The target is Gp64 from Burkholderia.

Target sequence: MSAITDRFEAVDKSGNKYNVVVRQDVIDTSTFAEQSSELGLKEFRLSNGEPLNRVSENVFRLVRSGIEITKV

Starting nanobody (VHH), numbered sequentially along the chain: EVQLLESGGGEVQPGGSLRLSCAASGFTFSKNFMHWYRQAPGKQREWVSTITTDGDTEYASSVKGRFTISRDNAKNTLYLQMSSLRAEDTAVYYCAKAEKYYWDPPNKIYWGQGTLVTVKP

This is the structural model for those sequences.
Amino acid sequence: MSAITDRFEAVDKSGNKYNVVVRQDVIDTSTFAEQSSELGLKEFRLSNGEPLNRVSENVFRLVRSGIEITKV
Amino acid sequence: EVQLLESGGGEVQPGGSLRLSCAASGFTFSKNFMHWYRQAPGKQREWVSTITTDGDTEYASSVKGRFTISRDNAKNTLYLQMSSLRAEDTAVYYCAKAEKYYWDPPNKIYWGQGTLVTVKP
């Protein structure tokens, strides 16, 4: 079960705008002596659900089309 | 420093209602997504609900239609209205805020101390 933890805008070379949604699971990191929970890895998708691969810090690639988009 | 302080937990009969509150400080509340999680004894902490900065809401399937998340940005307060409570809703409920700029695991999330909700059989 994952929660949306962030949302941001990105643009491609043609100036088309995309809304990106970030989701993360919560991971139990508890030891016997201490209750602890942290966030798991970030998953990036367009708001329509299309998955993205992260290319670099601010650059993502649409899995289906190969279009690269850059965080604004 | 980020502080989250939950309140409103207690004992309730099945079918009852409770309203949880979370007082927030140490960050710009209105610019952060806010979350409720819960943890039942012996289980992992599980996501319950999220409210975005624009007021859009999401719910875990187990609580959809029974719980309502809301926020009051003027009071820096997050709410969870729980109704039609069931025994399986018994848990410690946590208010949470994720760190927005955390790049690598482990990703930081800020938790409150939790408030206990007990639905008696």

All structures are predicted, and each effect comes from comparing modelled interfaces rather than from measurement.

Variant 1 applies F33->W to the starting nanobody, which is the initial template. F33, in CDR1, lies against target strand residues I4, T5, D6 and R7. The predicted effect is strongly negative. No reliable binding mode emerges, possibly because the larger indole does not fit where the phenyl ring sits.

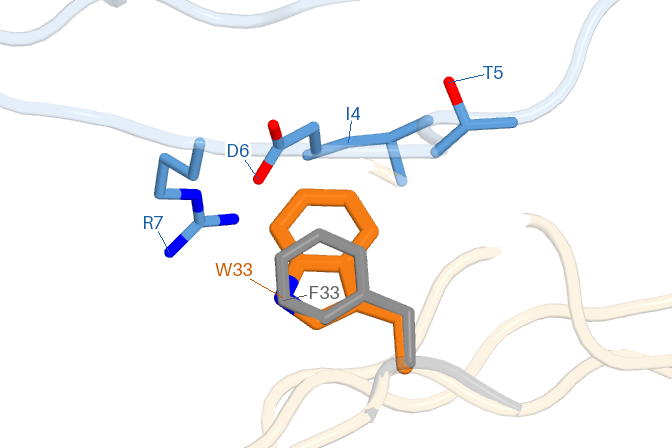
F33->W beside target I4, T5, D6 and R7, with the old side chain in gray, the new one in orange and target residues in blue. In every panel, a dashed line is a polar contact in that particular model; the text goes by what most predictions agree on, which may be fewer bonds.

Variant 2 is F33->N/I109->Y. F33 covers target I4 through R7, while I109 in CDR3 rests on target E38 and L39. This variant is expected to be a much weaker binder than the template. Its placement is uncertain. Asparagine gives up a broad nonpolar face and tyrosine adds bulk, and either could be responsible.

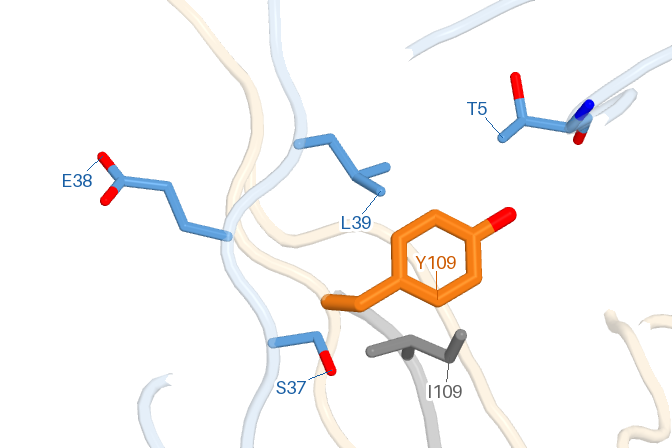
I109->Y with target T5, S37, E38 and L39.

Variant 3, W103->G/N107->S, changes two CDR3 residues. W103 contacts target E57, and N107 lies against target L39 and hydrogen bonds to the backbone of L39 and G40. The pair is predicted to be highly deleterious. No dependable complex results, perhaps because glycine removes a large contact surface and loosens the loop, although the serine may also contribute.

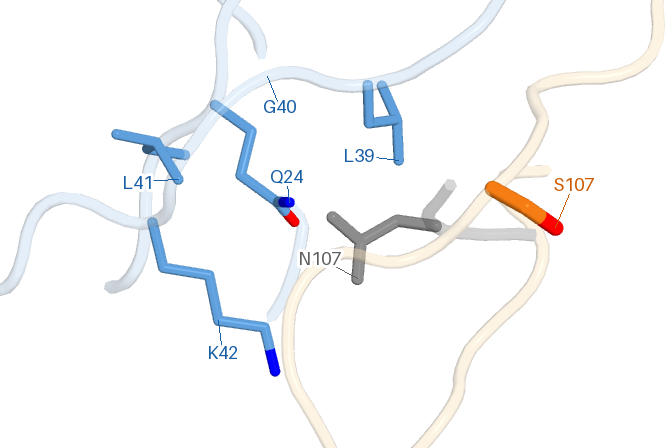
N107->S with target Q24 and L39 through K42.

Variant 4 carries E58->K/I109->L. E58 in CDR2 forms a salt bridge with target R23, and I109 touches target E38 and L39. Predicted binding is far weaker, and the new contacts cannot be assigned. A lysine facing R23 would turn attraction into repulsion, a plausible cause that cannot be separated from the change of shape at position 109.

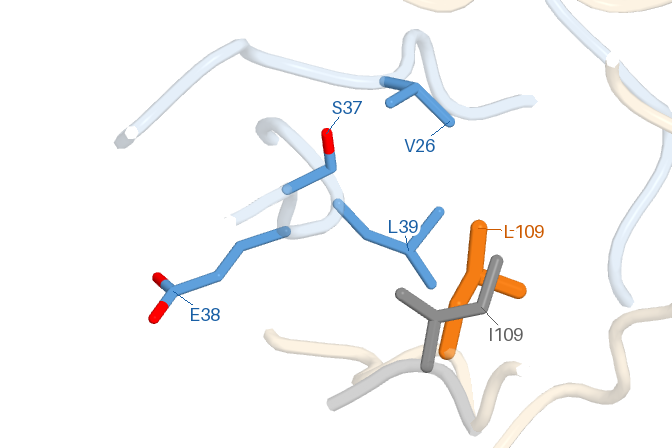
I109->L with target V26, S37, E38 and L39.

In variant 5, D54->Y/N107->H, the edits replace a CDR2 aspartate that grazes target R7 and the asparagine bonded to target L39 and G40. The predicted effect is large and negative. The nanobody has no well-defined position, and either new ring may be hard to accommodate in place of a small polar group.

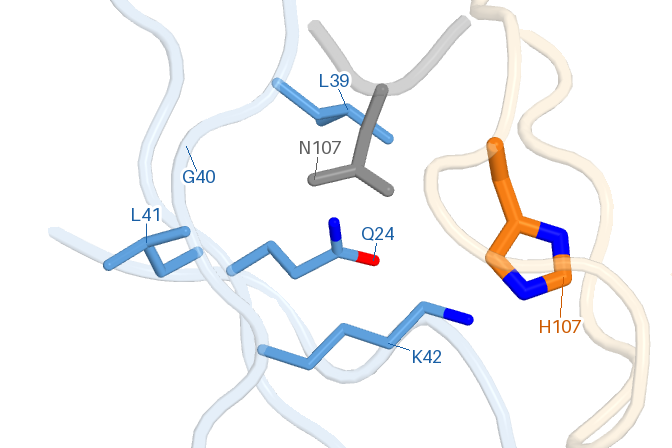
N107->H with target Q24 and L39 through K42.

Variant 6, T50->K/D54->Y, alters only CDR2, where T50 sits against target I4 and D54 lies at the edge of target R7. A much weaker binder is expected. The modelled arrangement is unreliable, but together the edits make the loop more positive near an arginine and put a charge beside a nonpolar residue, both plausibly unfavorable.

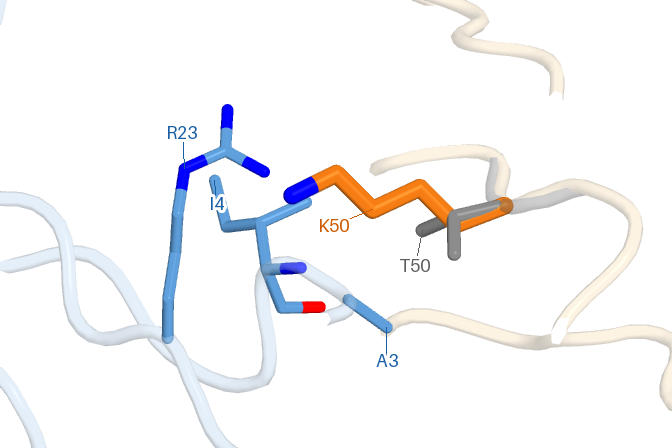
T50->K with target A3, I4 and R23.

Variant 7 is T52->L/K100->L. T52 in CDR2 makes marginal contact with target R7, as K100 in CDR3 does with target D6. The combination is predicted to be strongly deleterious, with no credible binding mode. Such light contacts explain little, though losing a positive charge near D6 may matter.

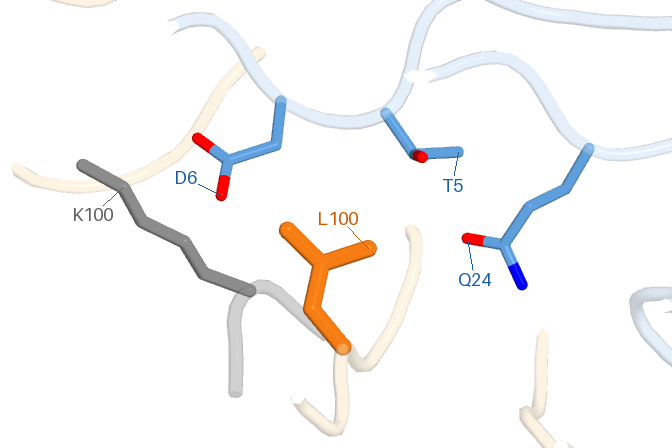
K100->L with target T5, D6 and Q24.

Variant 8 makes the single edit Y102->F, at a CDR3 residue with no persistent target contact. The predicted effect is positive, and this variant becomes the template. F102 also lacks a steady partner, and the backbone hydrogen bond between binder N107 and target L39 disappears. The contacts do not explain the gain; removing the hydroxyl may alter the loop's preferred shape.

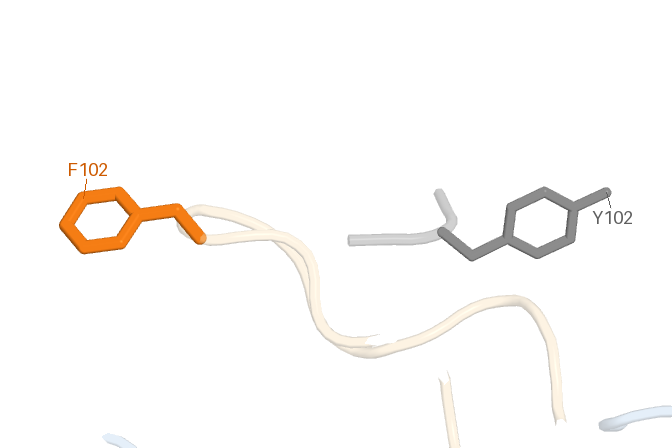
Y102->F, with no target residue near enough to be drawn.

Variant 9 adds A98->N/K100->R in CDR3. In the template, A98 only brushes target L39 and K100 only brushes target D6. The variant is expected to be a stronger binder, and both edits join F102 in the template. N98 rests on target T5 and hydrogen bonds to its backbone, while R100 forms a salt bridge with D6. The amide and guanidinium groups appear to suit this polar stretch of strand, although their separate contributions are unknown.

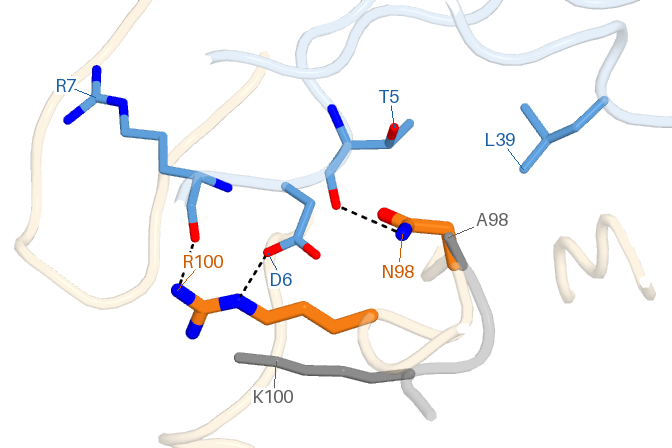
A98->N/K100->R with target T5, D6, R7 and L39.

Variant 10 is T52->F/R100->D. T52 now lies against target R7, and R100 pairs with target D6. The predicted effect is strongly negative, leaving the complex poorly defined. Aspartate would replace the salt bridge with two like charges, and phenylalanine may crowd R7.

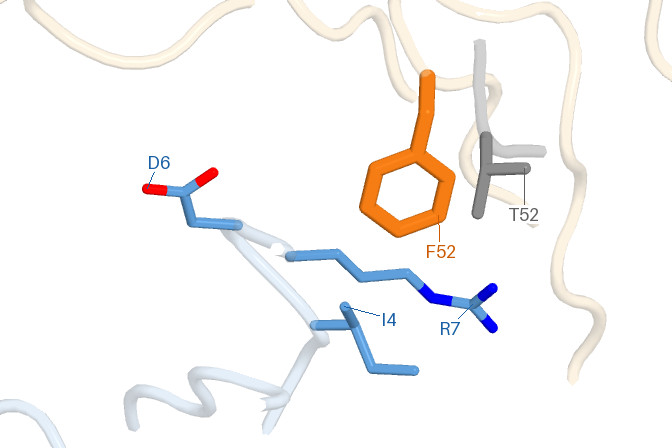
T52->F with target I4, D6 and R7.

Variant 11 makes T52->L alone, replacing the threonine that contacts target R7. This edit is predicted to be highly deleterious. No trustworthy placement is found, which suggests that in this template a small polar residue is easier to fit beside R7 than a larger nonpolar one.

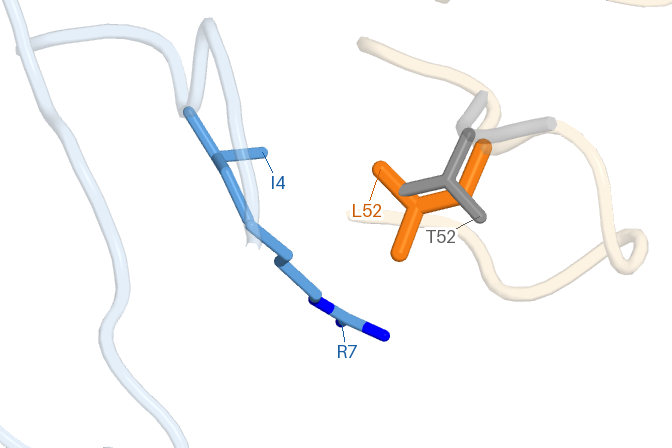
T52->L with target I4 and R7.

Variant 12, H35->L/F102->H, changes two peripheral residues: H35 in CDR1 skims target A3 and I4, and F102 now skims target K42. It is expected to bind much more weakly. L35 lightly touches target A3, I4 and T5, and H102 has no stable contact. Binder W47 gains contact with target S2, and binder T50 and E58 with target I4. However, E58 loses its salt bridge to target R23, and binder F33 and N98 lose their packing against I4 and T5, respectively. The rearrangement probably costs more than it returns.

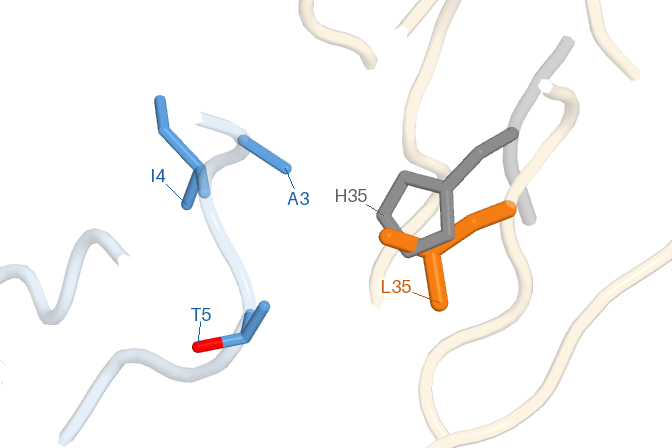
H35->L with target A3, I4 and T5.

Variant 13 carries W103->E/I109->R. W103 lies on target E57 and N58, and I109 on target E38 and L39. A large negative effect is predicted, and the binding geometry is unresolved. Both edits put a charge in place of a hydrophobic surface, and the glutamate may also be repelled by E57.

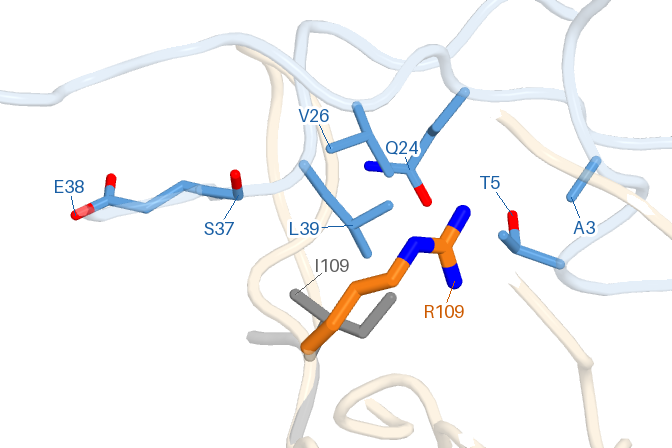
I109->R with nearby target residues, including V26, S37, E38 and L39.

Variant 14, N98->L, replaces the asparagine that touches target T5 and bonds to its backbone. The result is expected to be a far weaker binder. L98 contacts target T5 and L39 but cannot make that hydrogen bond. Binder W103 gains contact with target R54, and binder I109 with target V26 and S37, while framework W111 loses its bond to the S37 backbone. Since leucine is close to asparagine in size, the likely lesson is that extra packing does not replace these polar interactions.

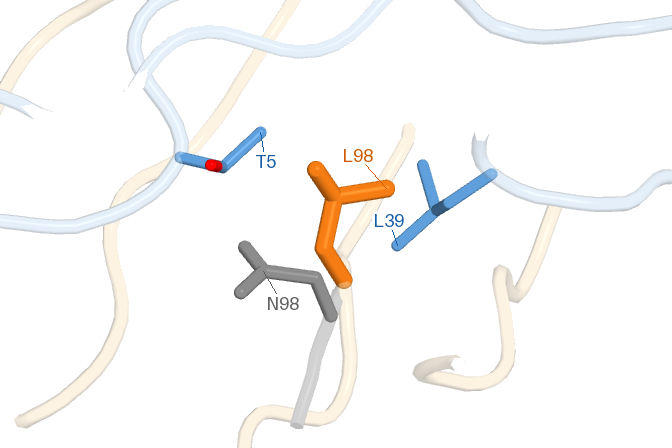
N98->L with target T5 and L39.

Variant 15 is F33->Q/F102->W. F33 spans target I4 through R7, whereas F102 scarcely reaches target K42. The edits are predicted to be strongly deleterious, and no reliable contacts can be described. A flexible polar glutamine is probably a poor substitute for the flat ring, though the tryptophan may share the blame.

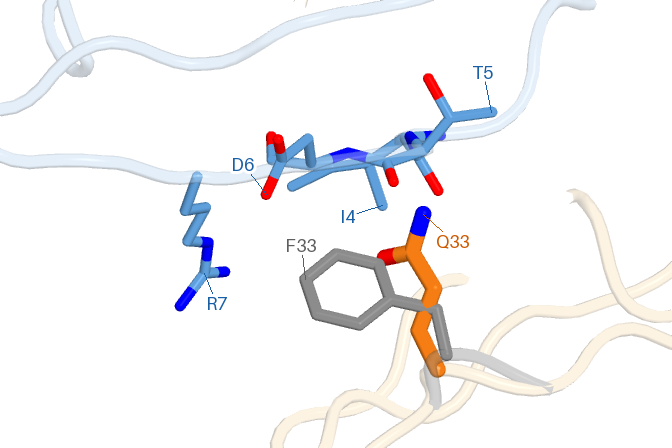
F33->Q with target I4, T5, D6 and R7.

Variant 16 makes D56->N in CDR2, where the aspartate forms a salt bridge with target R7. The predicted effect is negative and large. The nanobody no longer adopts a clear position. Asparagine keeps nearly the same shape, so the negative charge is most likely what this site needs.

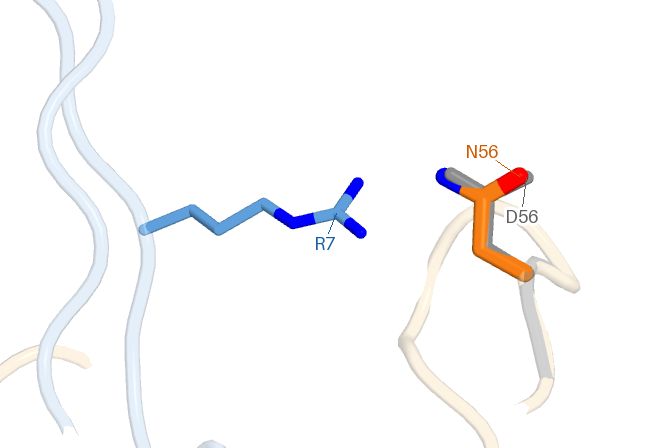
D56->N with target R7.

Variant 17, K108->L, changes a CDR3 lysine in faint contact with target L39. Much weaker binding is expected. L108 touches L39 just as faintly, but the nanobody shifts on the target. The local contacts do not account for this result.

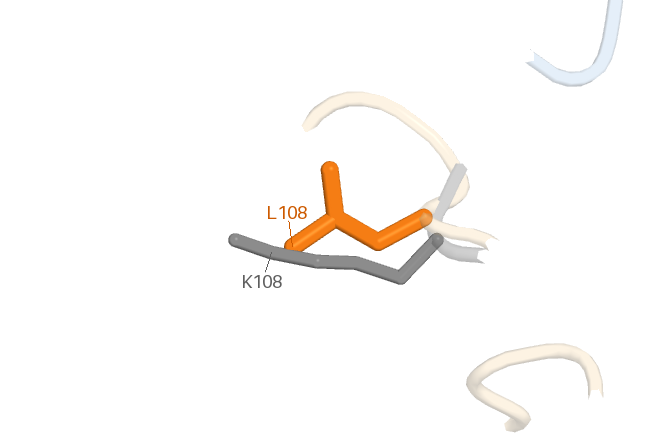
K108->L, with no target residue within drawing distance.

Variant 18 is F33->W/F102->Y, which changes the ring lying on target I4 through R7 and restores the original tyrosine at the fringe of target K42. It is predicted to be highly deleterious and yields no convincing complex. This agrees with variants 1 and 8, which separately favor phenylalanine at each position.

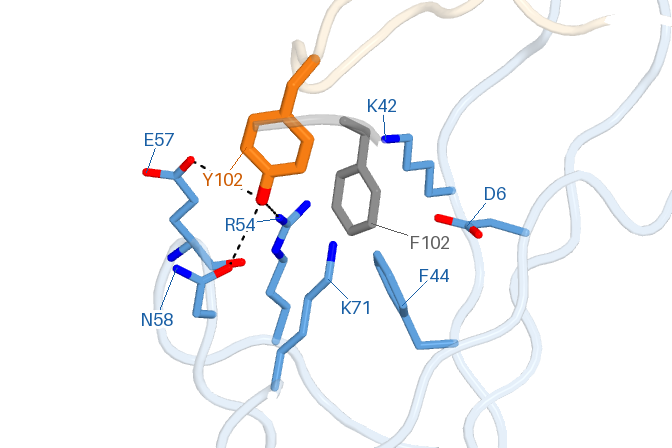
F102->Y with surrounding target residues, including D6, K42, F44 and R54.

Variant 19 combines T52->L/P105->K. T52 rests against target R7, and P105 in CDR3 has no lasting target contact. The pair is predicted to be beneficial, and the variant becomes the template. L52 lies against target I4, a suitable nonpolar partner, while K105 only grazes target K42. Binder Y101 gains contacts with target D6 and K42 and a backbone hydrogen bond to D6, and binder N107 loses its packing against target L39. Because T52->L alone is strongly deleterious in the same template, P105->K evidently changes its context, perhaps by freeing CDR3 from the proline's constraint. Whether P105->K would help without the leucine is untested.

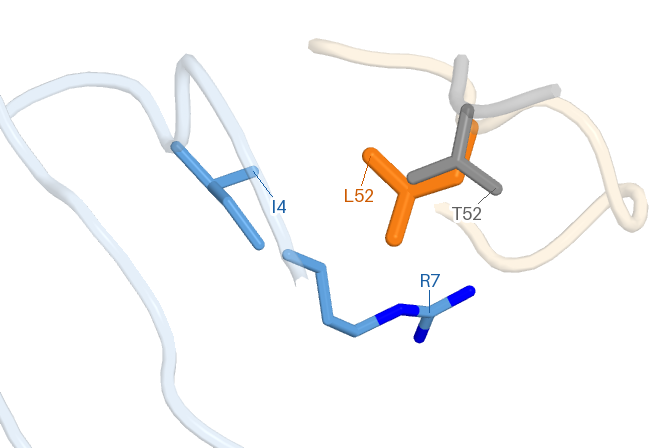
T52->L beside target I4 and R7.

The best design overall is variant 19, which carries T52->L/A98->N/K100->R/Y102->F/P105->K. Its interface is modelled with confidence, and it is expected to be a much stronger binder than the starting nanobody.

Final sequence: EVQLLESGGGEVQPGGSLRLSCAASGFTFSKNFMHWYRQAPGKQREWVSTILTDGDTEYASSVKGRFTISRDNAKNTLYLQMSSLRAEDTAVYYCAKNERYFWDKPNKIYWGQGTLVTVKP

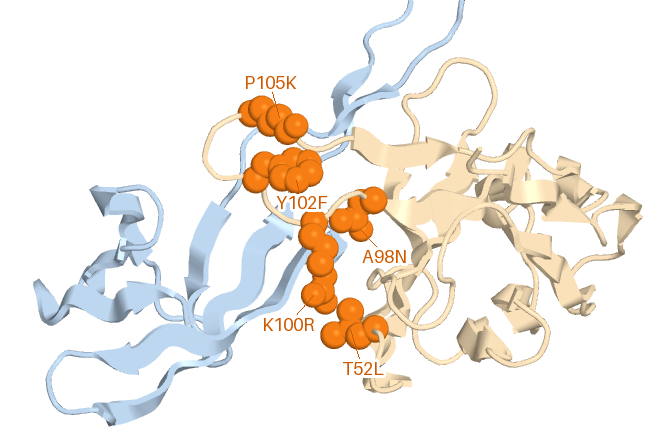
The whole final complex, with the target in pale blue, the binder in pale orange and side chains that differ from the start as orange spheres.

The predictions favor a binder that covers the target strand from I4 to R7 and complements the nearby charges. On the binder, this means phenylalanine at 33, a hydrogen-bonding asparagine at 98 for the target T5 backbone, and arginine at 100 for target D6. CDR2 is best kept acidic, with D54 and D56 facing target R7 and E58 facing target R23; the evidence is most direct for D56. Binder T50 and L52 cover target I4, but the leucine is favored only alongside K105.

In CDR3, phenylalanine is preferred to tyrosine at 102 despite little direct contact. Binder Y101 lies against target D6, K42, F44 and F60 and hydrogen bonds to target R54. Binder W103 covers target E57, binder N107 bonds to target Q24, and binder I109 meets target E38 and L39. The framework adds contacts that no variant tests: Y37 and W111 with target V26, W111 with target S37, W47 with target M1 and A3, and Q39 with target Q35.

The predictions disfavor enlarging binder F33, neutralizing D56, and putting leucine at 98 or 108. On the less direct evidence of paired edits, they also disfavor reversing the charge at 58 or 100, making 33 polar, and placing charges at 50, 103 or 109.